# Reading an Interface Step by Step: A Nanobody Against an SCP2 Domain-Containing Protein

The target is an SCP2 domain-containing protein from Pseudomonadota; the sequence used may be one domain of it. The binder is a nanobody, a single antibody domain whose three loops, CDR1, CDR2 and CDR3, do most of the touching. All structures and binding effects described here are computed, not measured.

Target sequence: MSRPAKYVQGSPGWFDMIGALLCEAIAQEGPDPHLEWSFVERYSDGFELAPGLIQGIRLDIRSGEARYRVGVGREEAGDATVDVTSATARELNRLPQAEPGFDRMMAAALAAGSLRIEGDLTPIAAALSKTHDEIVARTV
Starting nanobody: QVQLVESGGGLVQAGGSLRLSCAASGSGFFIYKRGWYRQAPGKQRELVAAINFFGRKKYADSVKGRFTLSRDNAKNTVYLQMNSLKPEDTAVYYCNVVSPDDYWGQGTQVTVSS

Computed backbone of the complex, before any changes:
């Protein structure tokens, strides 16, 4: 009997898991088929995962379908962009969404500038909320 | 520094409605978790309704179906629409922003007469 896989945070496999979960959640929502929108999350202190691509993920919603790419350019941005230190991302991914510590860590990171959000996350917000606790469960 | 200003409280008969507003001053606070709490005489402050960064809402069981939380990010304001009010809803209602220093409003009194 196999055990569920867990992924080292920030690894290529971890971002692949994130992308798969987000795309599945978005498909279940049935996005507006006219939506053309892009999301980038990158680590501000990220190291290269591949030539020219640092720790991060890009997700594109187009024609009612979401697709993702692991690794992003150091200055790559989407219609919404999350820029976060690897340490802050780790702390947030240790906390289930319902834990009071999650909201406080989010607030502290925003105030300190270790988490920055540009653009409107509305098109992905439900998917992010729906997948967070599963991501926490699969992260080491 | 953030200031939170509540409005919309008052005296209303059972079955009536009130709409509470909480405007936050300062930039960037619309992305924090925001909510409404209430405290009746002799009781501990309790959560009434909250909305997190992602827009997920949570309500106390005692108000589900009667109260509706909404927000206007452009105005940095959250609203609590309170319908079918009961005498047990009588309390001081406080708005809150979850932040490193936690910000609270001064409170607005809601009194529901039988």
């Amino acid at each position: 009997m196999s055990r569920p896989a867990k992924y080292v945070q920030g690894s290529p496999g971890w971002f692949d898991m994130i992308g798969a979960l987000l795309c599945e959640a978005i498909a279940q929502e049935g996005p507006d088929p006219h939506l053309e929108w892009s999301f980038v999350e990158r680590y501000s202190d990220g190291f290269e995962l591949a030539p020219g691509l640092i720790q991060g993920i890009r997700l594109d919603i187009r024609s009612g379908e979401a697709r993702y790419r692991v690794g992003v350019g150091r200055e790559e941005a989407g219609d919404a962009t999350v820029d976060v230190t690897s340490a802050t991302a780790r702390e947030l991914n240790r906390l289930p969404q319902a834990e009071p510590g999650f909201d406080r860590m989010m607030a502290a990171a925003l105030a300190a500038g270790s988490l920055r959000i540009e653009g409107d996350l509305t098109p992905i917000a439900a998917a992010l909320s729906k997948t967070h606790d599963e991501i926490v469960a699969r992260t080491v | 520094q953030v200031q939170l200003v509540e409005s919309g409280g008052g005296l209303v008969q059972a079955g009536g409605s009130l709409r509470l507003s909480c405007a936050a001053s300062g930039s960037g606070f619309f992305i924090y978790k925001r909510g409404w709490y209430r405290q009746a005489p002799g009781k501990q402050r309790e959560l009434v309704a909250a909305i997190n960064f992602f827009g997920r809402k949570k309500y106390a069981d005692s108000v589900k179906g009667r109260f509706t939380l909404s927000r206007d990010n452009a105005k940095n304001t959250v609203y609590l629409q309170m319908n079918s009010l009961k005498p047990e809803d009588t309390a001081v209602y406080y708005c809150n922003v979850v932040s490193p220093d936690d910000y609270w409003g001064q409170g607005t009194q809601v009194t529901v007469s039988s």

Residues are numbered sequentially along each chain. In the starting model, the binder lies mainly across target helices. From CDR1, Ile31 and Tyr32 rest on target Leu110, Tyr32 also meets Ala107, and Lys33 pairs its positive charge with Asp103. From CDR2, Phe53 contacts Ile117 and Leu121, Phe54 covers Gln97, Phe102, Leu128 and Ser129, and Asn52 and Arg56 hydrogen-bond to Gln97 and Ser129. From CDR3, Val98 and Pro100 add packing, and Asp102 forms a salt bridge with Arg104. Each step below edits the template, meaning the best design so far.

1. The first edit is K33E, in CDR1. Lys33 of the binder packs against target Asp103 and forms a salt bridge with it. K33E in the binder is expected to lower affinity for the target. The model no longer places the complex reliably, so no new contacts can be read. A likely reason is charge: glutamate is negative, like Asp103, so attraction gives way to repulsion. The template stays as it was.

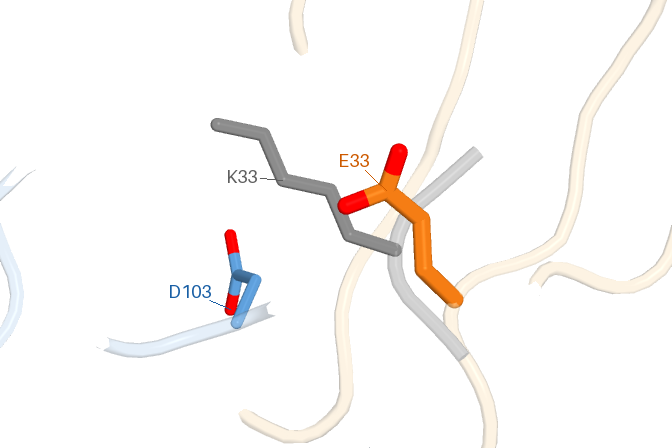
K33E in close-up, with the old side chain in gray, the new one in orange and target residue Asp103 in blue. Here and below, any dashes link polar atoms that lie close in one sampled model; a bond that most other predictions lack is treated as absent in the text.

2. The next edit is F53L, in CDR2. Phe53 lies against Ile117 and Leu121 of the target, a greasy patch. Binding after F53L is predicted to be weaker. Again the modelled placement is too uncertain to give contacts for Leu53. Leucine is still hydrophobic, so the probable loss is the breadth of the aromatic ring. The template is unchanged.

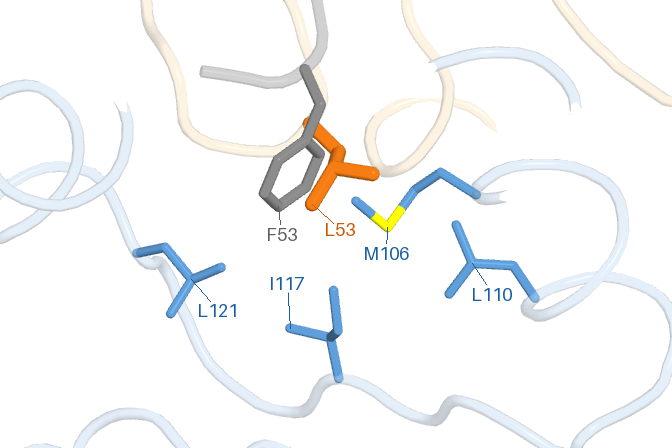
F53L in close-up, with target residues Met106, Leu110, Ile117 and Leu121.

3. This step makes F54A, at the neighboring CDR2 position. Phe54 spans target residues Gln97, Phe102, Leu128 and Ser129. For the variant F54A, the predicted change in affinity is a loss. Ala54 has no dependable modelled position. Alanine is far smaller than phenylalanine and probably cannot fill the same space. The template keeps Phe54.

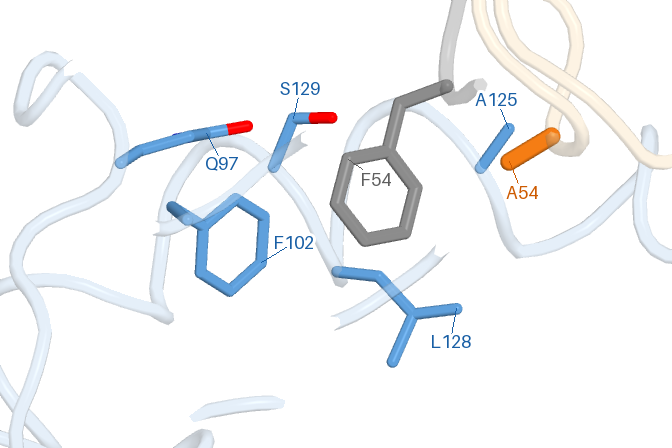
F54A in close-up, with target residues Gln97, Phe102, Ala125, Leu128 and Ser129.

4. The same position now receives a larger hydrophobic side chain, F54L. The residue being replaced is still Phe54, with its contacts to Gln97, Phe102, Leu128 and Ser129. Basically, F54L pushes predicted binding downward. The model does not settle on a trustworthy arrangement here either. Since leucine is hydrophobic but not aromatic, the ring itself seems to matter. Phe54 remains in the template.

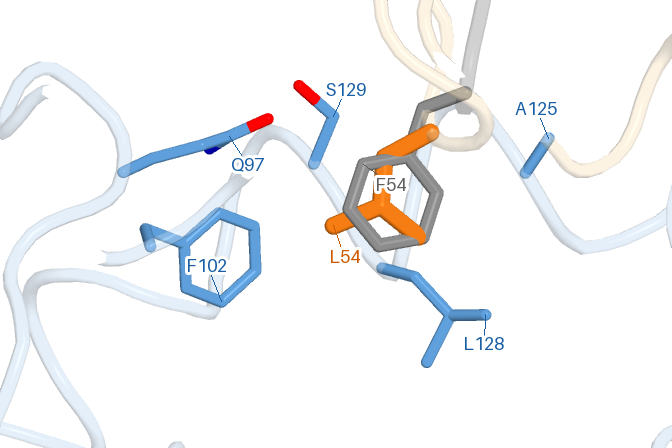
F54L in close-up, with target residues Gln97, Phe102, Ala125, Leu128 and Ser129.

5. Two edits come together: R56N in CDR2 and P100G in CDR3. Arg56 hydrogen-bonds to target Ser129, while Pro100 packs on Ala107, Ala108 and Ala111. Together, R56N and P100G are expected to raise affinity for the target by a large margin. The binder shifts on the target. Asn56 now hydrogen-bonds to Gln97, and Gly100 makes only slight contact with Ala107, Leu110 and Ala111. Phe30 of CDR1 gains packing on Leu110, Ile117 and Leu121, whereas Ile31 loses Leu110, Tyr32 loses Ala107 and Lys33 no longer packs on Asp103. The new hydrophobic contacts of Phe30 may explain much of the gain, but the pair cannot be split into separate contributions. Both edits enter the template.

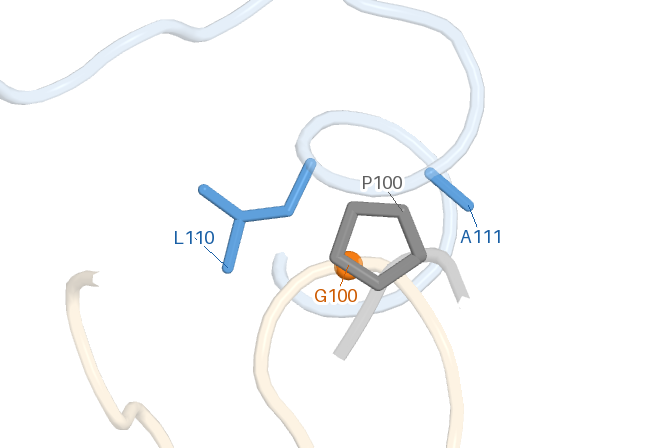
P100G in close-up, with the old binder laid onto the new pose and target residues Leu110 and Ala111.

6. In the shifted template, F53R and F54Y are made together in CDR2. Phe53 now packs on Leu121 and Ala125. Phe54 covers Phe102, Leu128 and Ser129, and its backbone also hydrogen-bonds to Ser129. Binding after F53R and F54Y is predicted to be far weaker. Neither new side chain has a reliable modelled position. Arginine brings a positive charge to a hydrophobic contact, a plausible source of trouble, though the share owed to tyrosine is unknown. Neither edit is kept.

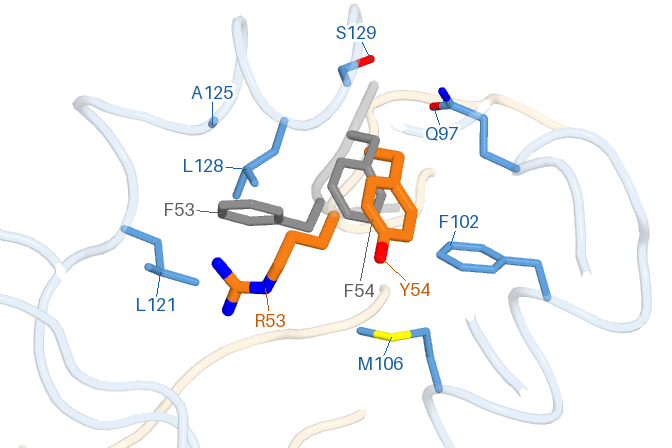
F53R and F54Y in close-up, with the variant laid onto the earlier design's pose and target residues Gln97, Phe102, Met106, Leu121, Ala125, Leu128 and Ser129.

7. Both phenylalanines become leucine in this step: F53L and F54L. As before, Phe53 meets Leu121 and Ala125, and Phe54 meets Phe102, Leu128 and Ser129. For the variant F53L with F54L, the predicted affinity shows a large loss. The model offers no firm placement from which to read contacts. Losing two aromatic rings from adjacent positions probably removes too much packing surface. The template retains both phenylalanines.

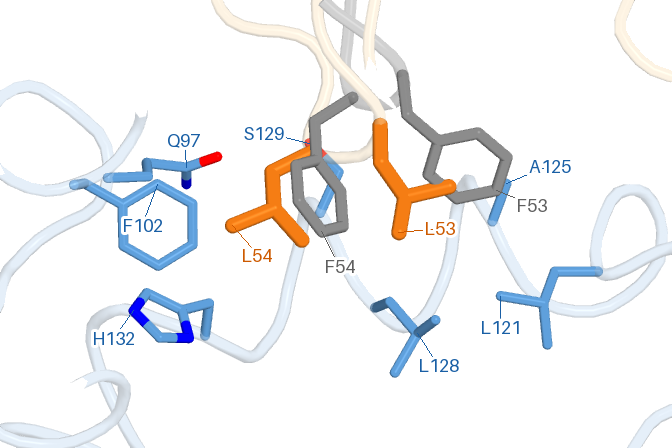
F53L and F54L in close-up, with target residues Gln97, Phe102, Leu121, Ala125, Leu128, Ser129 and His132.

8. The edits are F30L in CDR1 and N52Q in CDR2. Phe30 packs on Leu110, Ile117 and Leu121, and Asn52 hydrogen-bonds to Asp103. Basically, F30L and N52Q together push predicted binding sharply downward. The predicted complex is no longer well defined. Leucine lacks the aromatic ring, and glutamine, though it keeps the amide, is longer than asparagine; either change could contribute. The template is not altered.

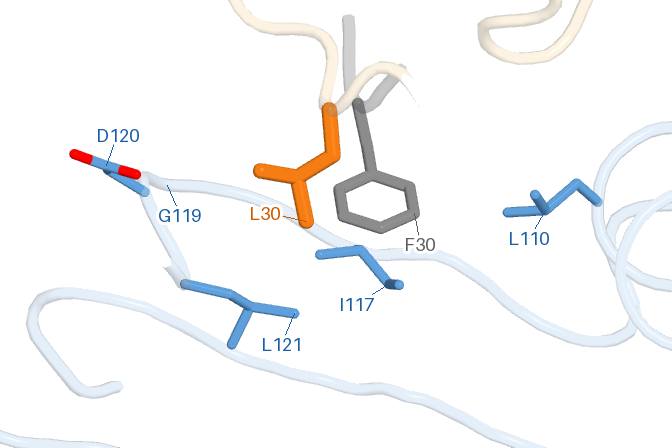
F30L in close-up, with the variant laid onto the earlier design's pose and target residues Leu110, Ile117, Gly119, Asp120 and Leu121.

9. Here N52W in CDR2 is paired with G100V in CDR3. Asn52 holds its hydrogen bond to Asp103, and Gly100 lies lightly against Ala107, Leu110 and Ala111. N52W and G100V in the binder are expected to lower affinity for the target greatly. No contacts can be assigned with confidence to either new residue. Both replacements are bulkier than the originals, so crowding is a reasonable suspicion, but the pair leaves the cause unresolved. Asn52 and Gly100 stay in the template.

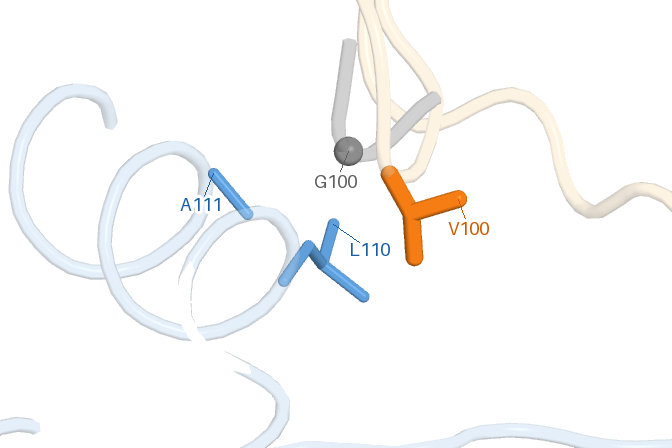
G100V in close-up, with the variant laid onto the earlier design's pose and target residues Leu110 and Ala111.

10. This step makes Y32W, in CDR1. Tyr32 hydrogen-bonds to Asp103 and packs on Asp103, Met106 and Leu110. Binding after Y32W is predicted to be stronger. Trp32 keeps the hydrogen bond to Asp103 and packs on Phe102, Asp103 and Met106, giving up Leu110. Elsewhere, Phe54 gains contacts with Gln97 and His132. Tryptophan's larger aromatic surface, combined with its ability to hydrogen-bond, probably suits this mixed patch. Y32W joins the template.

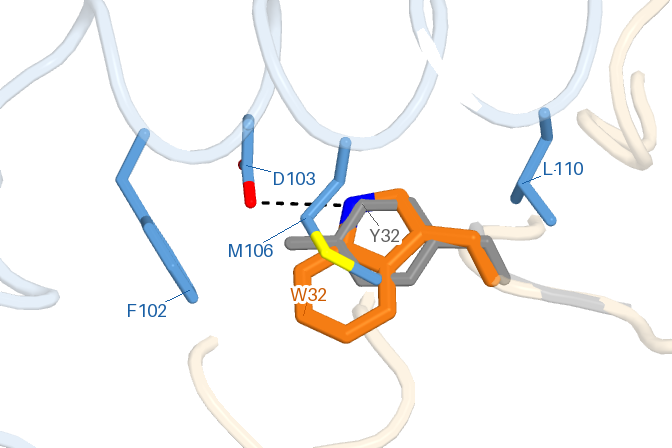
Y32W in close-up, with target residues Phe102, Asp103, Met106 and Leu110.

11. Two CDR2 edits follow, F54L and N56I. Phe54 packs on Gln97, Phe102, Leu128, Ser129 and His132, with its backbone hydrogen-bonded to Ser129; Asn56 hydrogen-bonds to Gln97. For F54L with N56I, the predicted affinity change is a loss. Leu54 keeps Phe102, Leu128 and Ser129, including the backbone bond, but loses Gln97 and His132. Ile56 packs on Gln97 without hydrogen-bonding to it. Lys33 regains its salt bridge with Asp103, while Asn52 loses its hydrogen bond there. Less aromatic surface and less polar pairing together fit the result, without showing which edit costs more. The template stands.

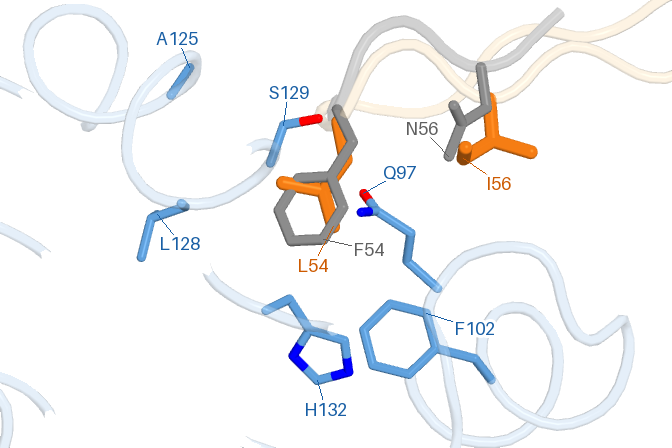
F54L and N56I in close-up, with target residues Gln97, Phe102, Ala125, Leu128, Ser129 and His132.

12. The edit is K57A, in CDR2. Lys57 has no lasting contact with the target. K57A in the binder is expected to leave affinity for the target intact. Ala57 makes no lasting contact either, so a small effect is unsurprising. The template keeps Lys57.

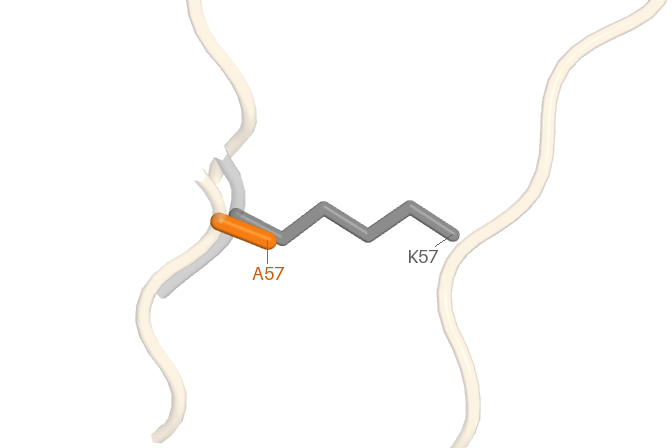
K57A in close-up, with no target residue near enough to be drawn.

13. F53D in CDR2 is combined with D101R in CDR3. Phe53 packs on Leu121 and Ala125, and Asp101 only grazes Ala111. Basically, F53D and D101R push predicted binding strongly downward. Asp53 retains just a faint contact with Leu121 and Ala125, and Arg101 has no steady partner. Placing a small charged side chain against hydrophobic residues is the likelier problem, although the edits were not tested apart. Neither is carried forward.

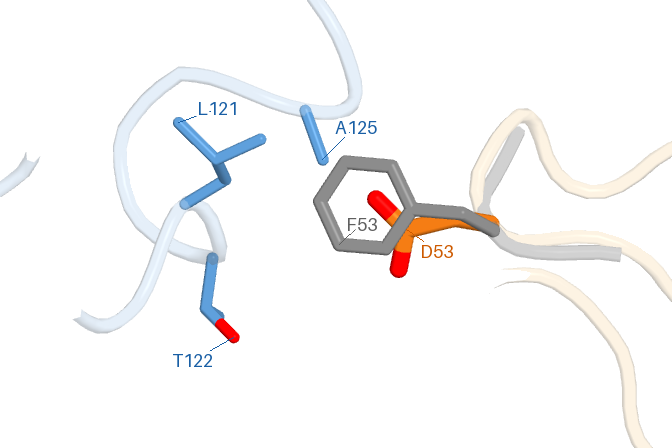
F53D in close-up, with target residues Leu121, Thr122 and Ala125.

14. This step pairs W32D in CDR1 with N52T in CDR2. Trp32 packs on Phe102, Asp103 and Met106 and hydrogen-bonds to Asp103, which Asn52 also hydrogen-bonds. Binding after W32D and N52T is predicted to be much weaker. The modelled interface is too uncertain to interpret in detail. Aspartate removes the aromatic surface and adds negative charge near Asp103, which probably hurts; the part played by threonine cannot be separated. The template keeps Trp32 and Asn52.

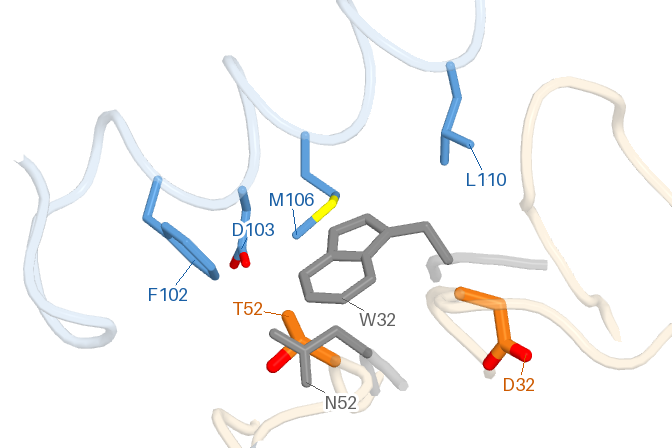
W32D and N52T in close-up, with target residues Phe102, Asp103, Met106 and Leu110.

15. Two CDR3 edits are made, G100P and D102T. Gly100 has slight contact with Ala107, Leu110 and Ala111, while Asp102, which bridged to Arg104 in the starting pose, now has no steady target contact. For G100P with D102T, the predicted affinity is at parity. Pro100 lightly touches Leu110 and Ala111, and Thr102 touches nothing consistently. With so little contact before or after, there is probably little to gain or lose. Neither edit is adopted.

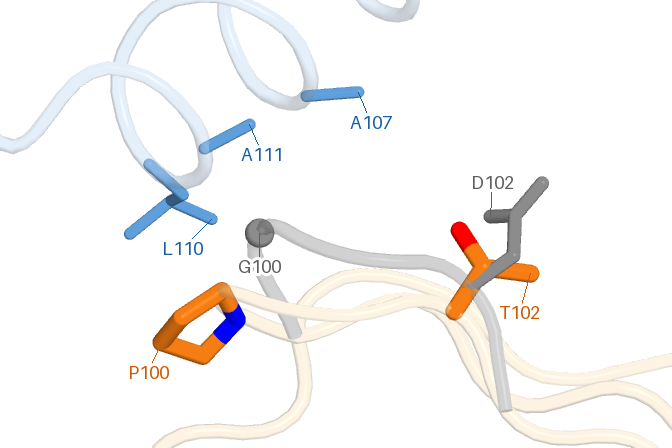
G100P and D102T in close-up, with target residues Ala107, Leu110 and Ala111.

16. The edit is F30S, in CDR1. Phe30 packs on Leu110, Ile117 and Leu121. F30S in the binder is expected to lower affinity for the target by a wide margin. Ser30 reaches only Leu110. Asn52 also loses its hydrogen bond to Asp103, and Phe54 loses both Gln97 and its backbone bond to Ser129. Serine is small and polar, so it likely cannot replace phenylalanine's hydrophobic packing. Phe30 stays in the template.

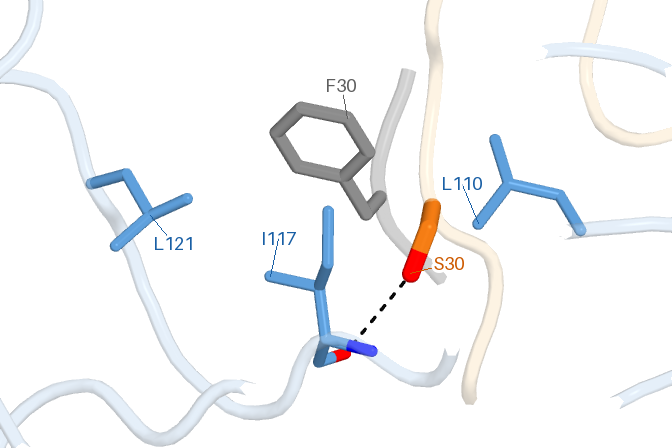
F30S in close-up, with target residues Leu110, Ile117 and Leu121.

17. Two adjacent CDR1 edits come together, K33I and R34M. Lys33 now makes only a marginal contact with Asp103, and Arg34 has no steady target contact. Binding after K33I and R34M is predicted to be stronger. Ile33 packs on Asp103, Met34 still has no steady contact, and Asn73, in the framework outside the loops, gains packing on Thr122. The contacts do not fully explain the gain, nor do they divide it between the edits. Both enter the template.

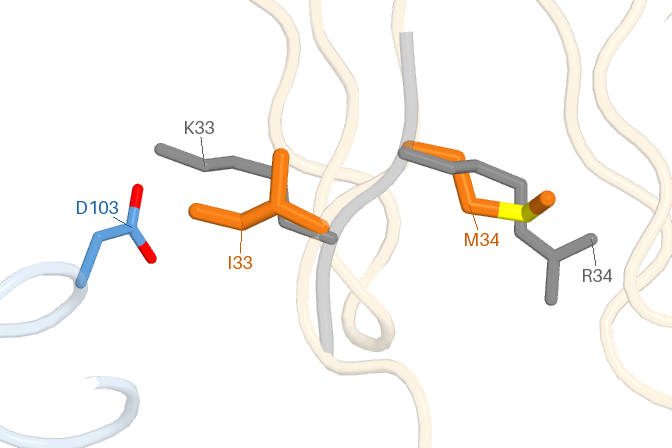
K33I and R34M in close-up, with target residue Asp103.

The last template is the best design overall, and its binding is predicted to be far stronger than that of the starting nanobody. It carries Y32W, K33I, R34M, R56N and P100G.

Best design: QVQLVESGGGLVQAGGSLRLSCAASGSGFFIWIMGWYRQAPGKQRELVAAINFFGNKKYADSVKGRFTLSRDNAKNTVYLQMNSLKPEDTAVYYCNVVSGDDYWGQGTQVTVSS

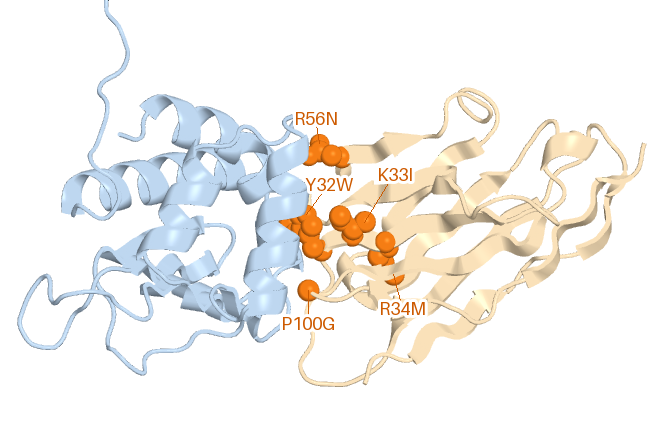
The whole final complex, with the target in pale blue, the binder in pale orange and the side chains that differ from the start shown as orange spheres.

What does this target want from a binder? The predictions favor aromatic side chains at three positions above all. Phe30 covers Leu110, Ile117 and Leu121; serine alone is predicted to be much worse there, and leucine fails in a pair. Phe53 sits on Leu121 and Ala125, where leucine, arginine and aspartate all appear in weaker variants. Phe54 spans Gln97, Phe102, Leu128, Ser129 and His132, and neither alanine nor leucine replaces it well.

Position 32 favors a large aromatic residue that can also hydrogen-bond to Asp103, with tryptophan predicted to be better than tyrosine. Asn52 and Asn56 supply hydrogen bonds to Asp103 and Gln97. Keeping them is sensible, but their replacements were tried only alongside other edits, so their individual worth is uncertain.

Near Asp103, negative charge is best avoided: glutamate at position 33 is predicted to weaken binding, and aspartate at position 32 appears in a much weaker pair. Isoleucine at 33 looks favorable in the shifted pose, though only together with R34M. At position 100, glycine arrived with a large predicted gain, yet proline later proved neutral in a pair, so glycine is not clearly required. Position 57 appears tolerant, making it a safer place for changes than the aromatic core.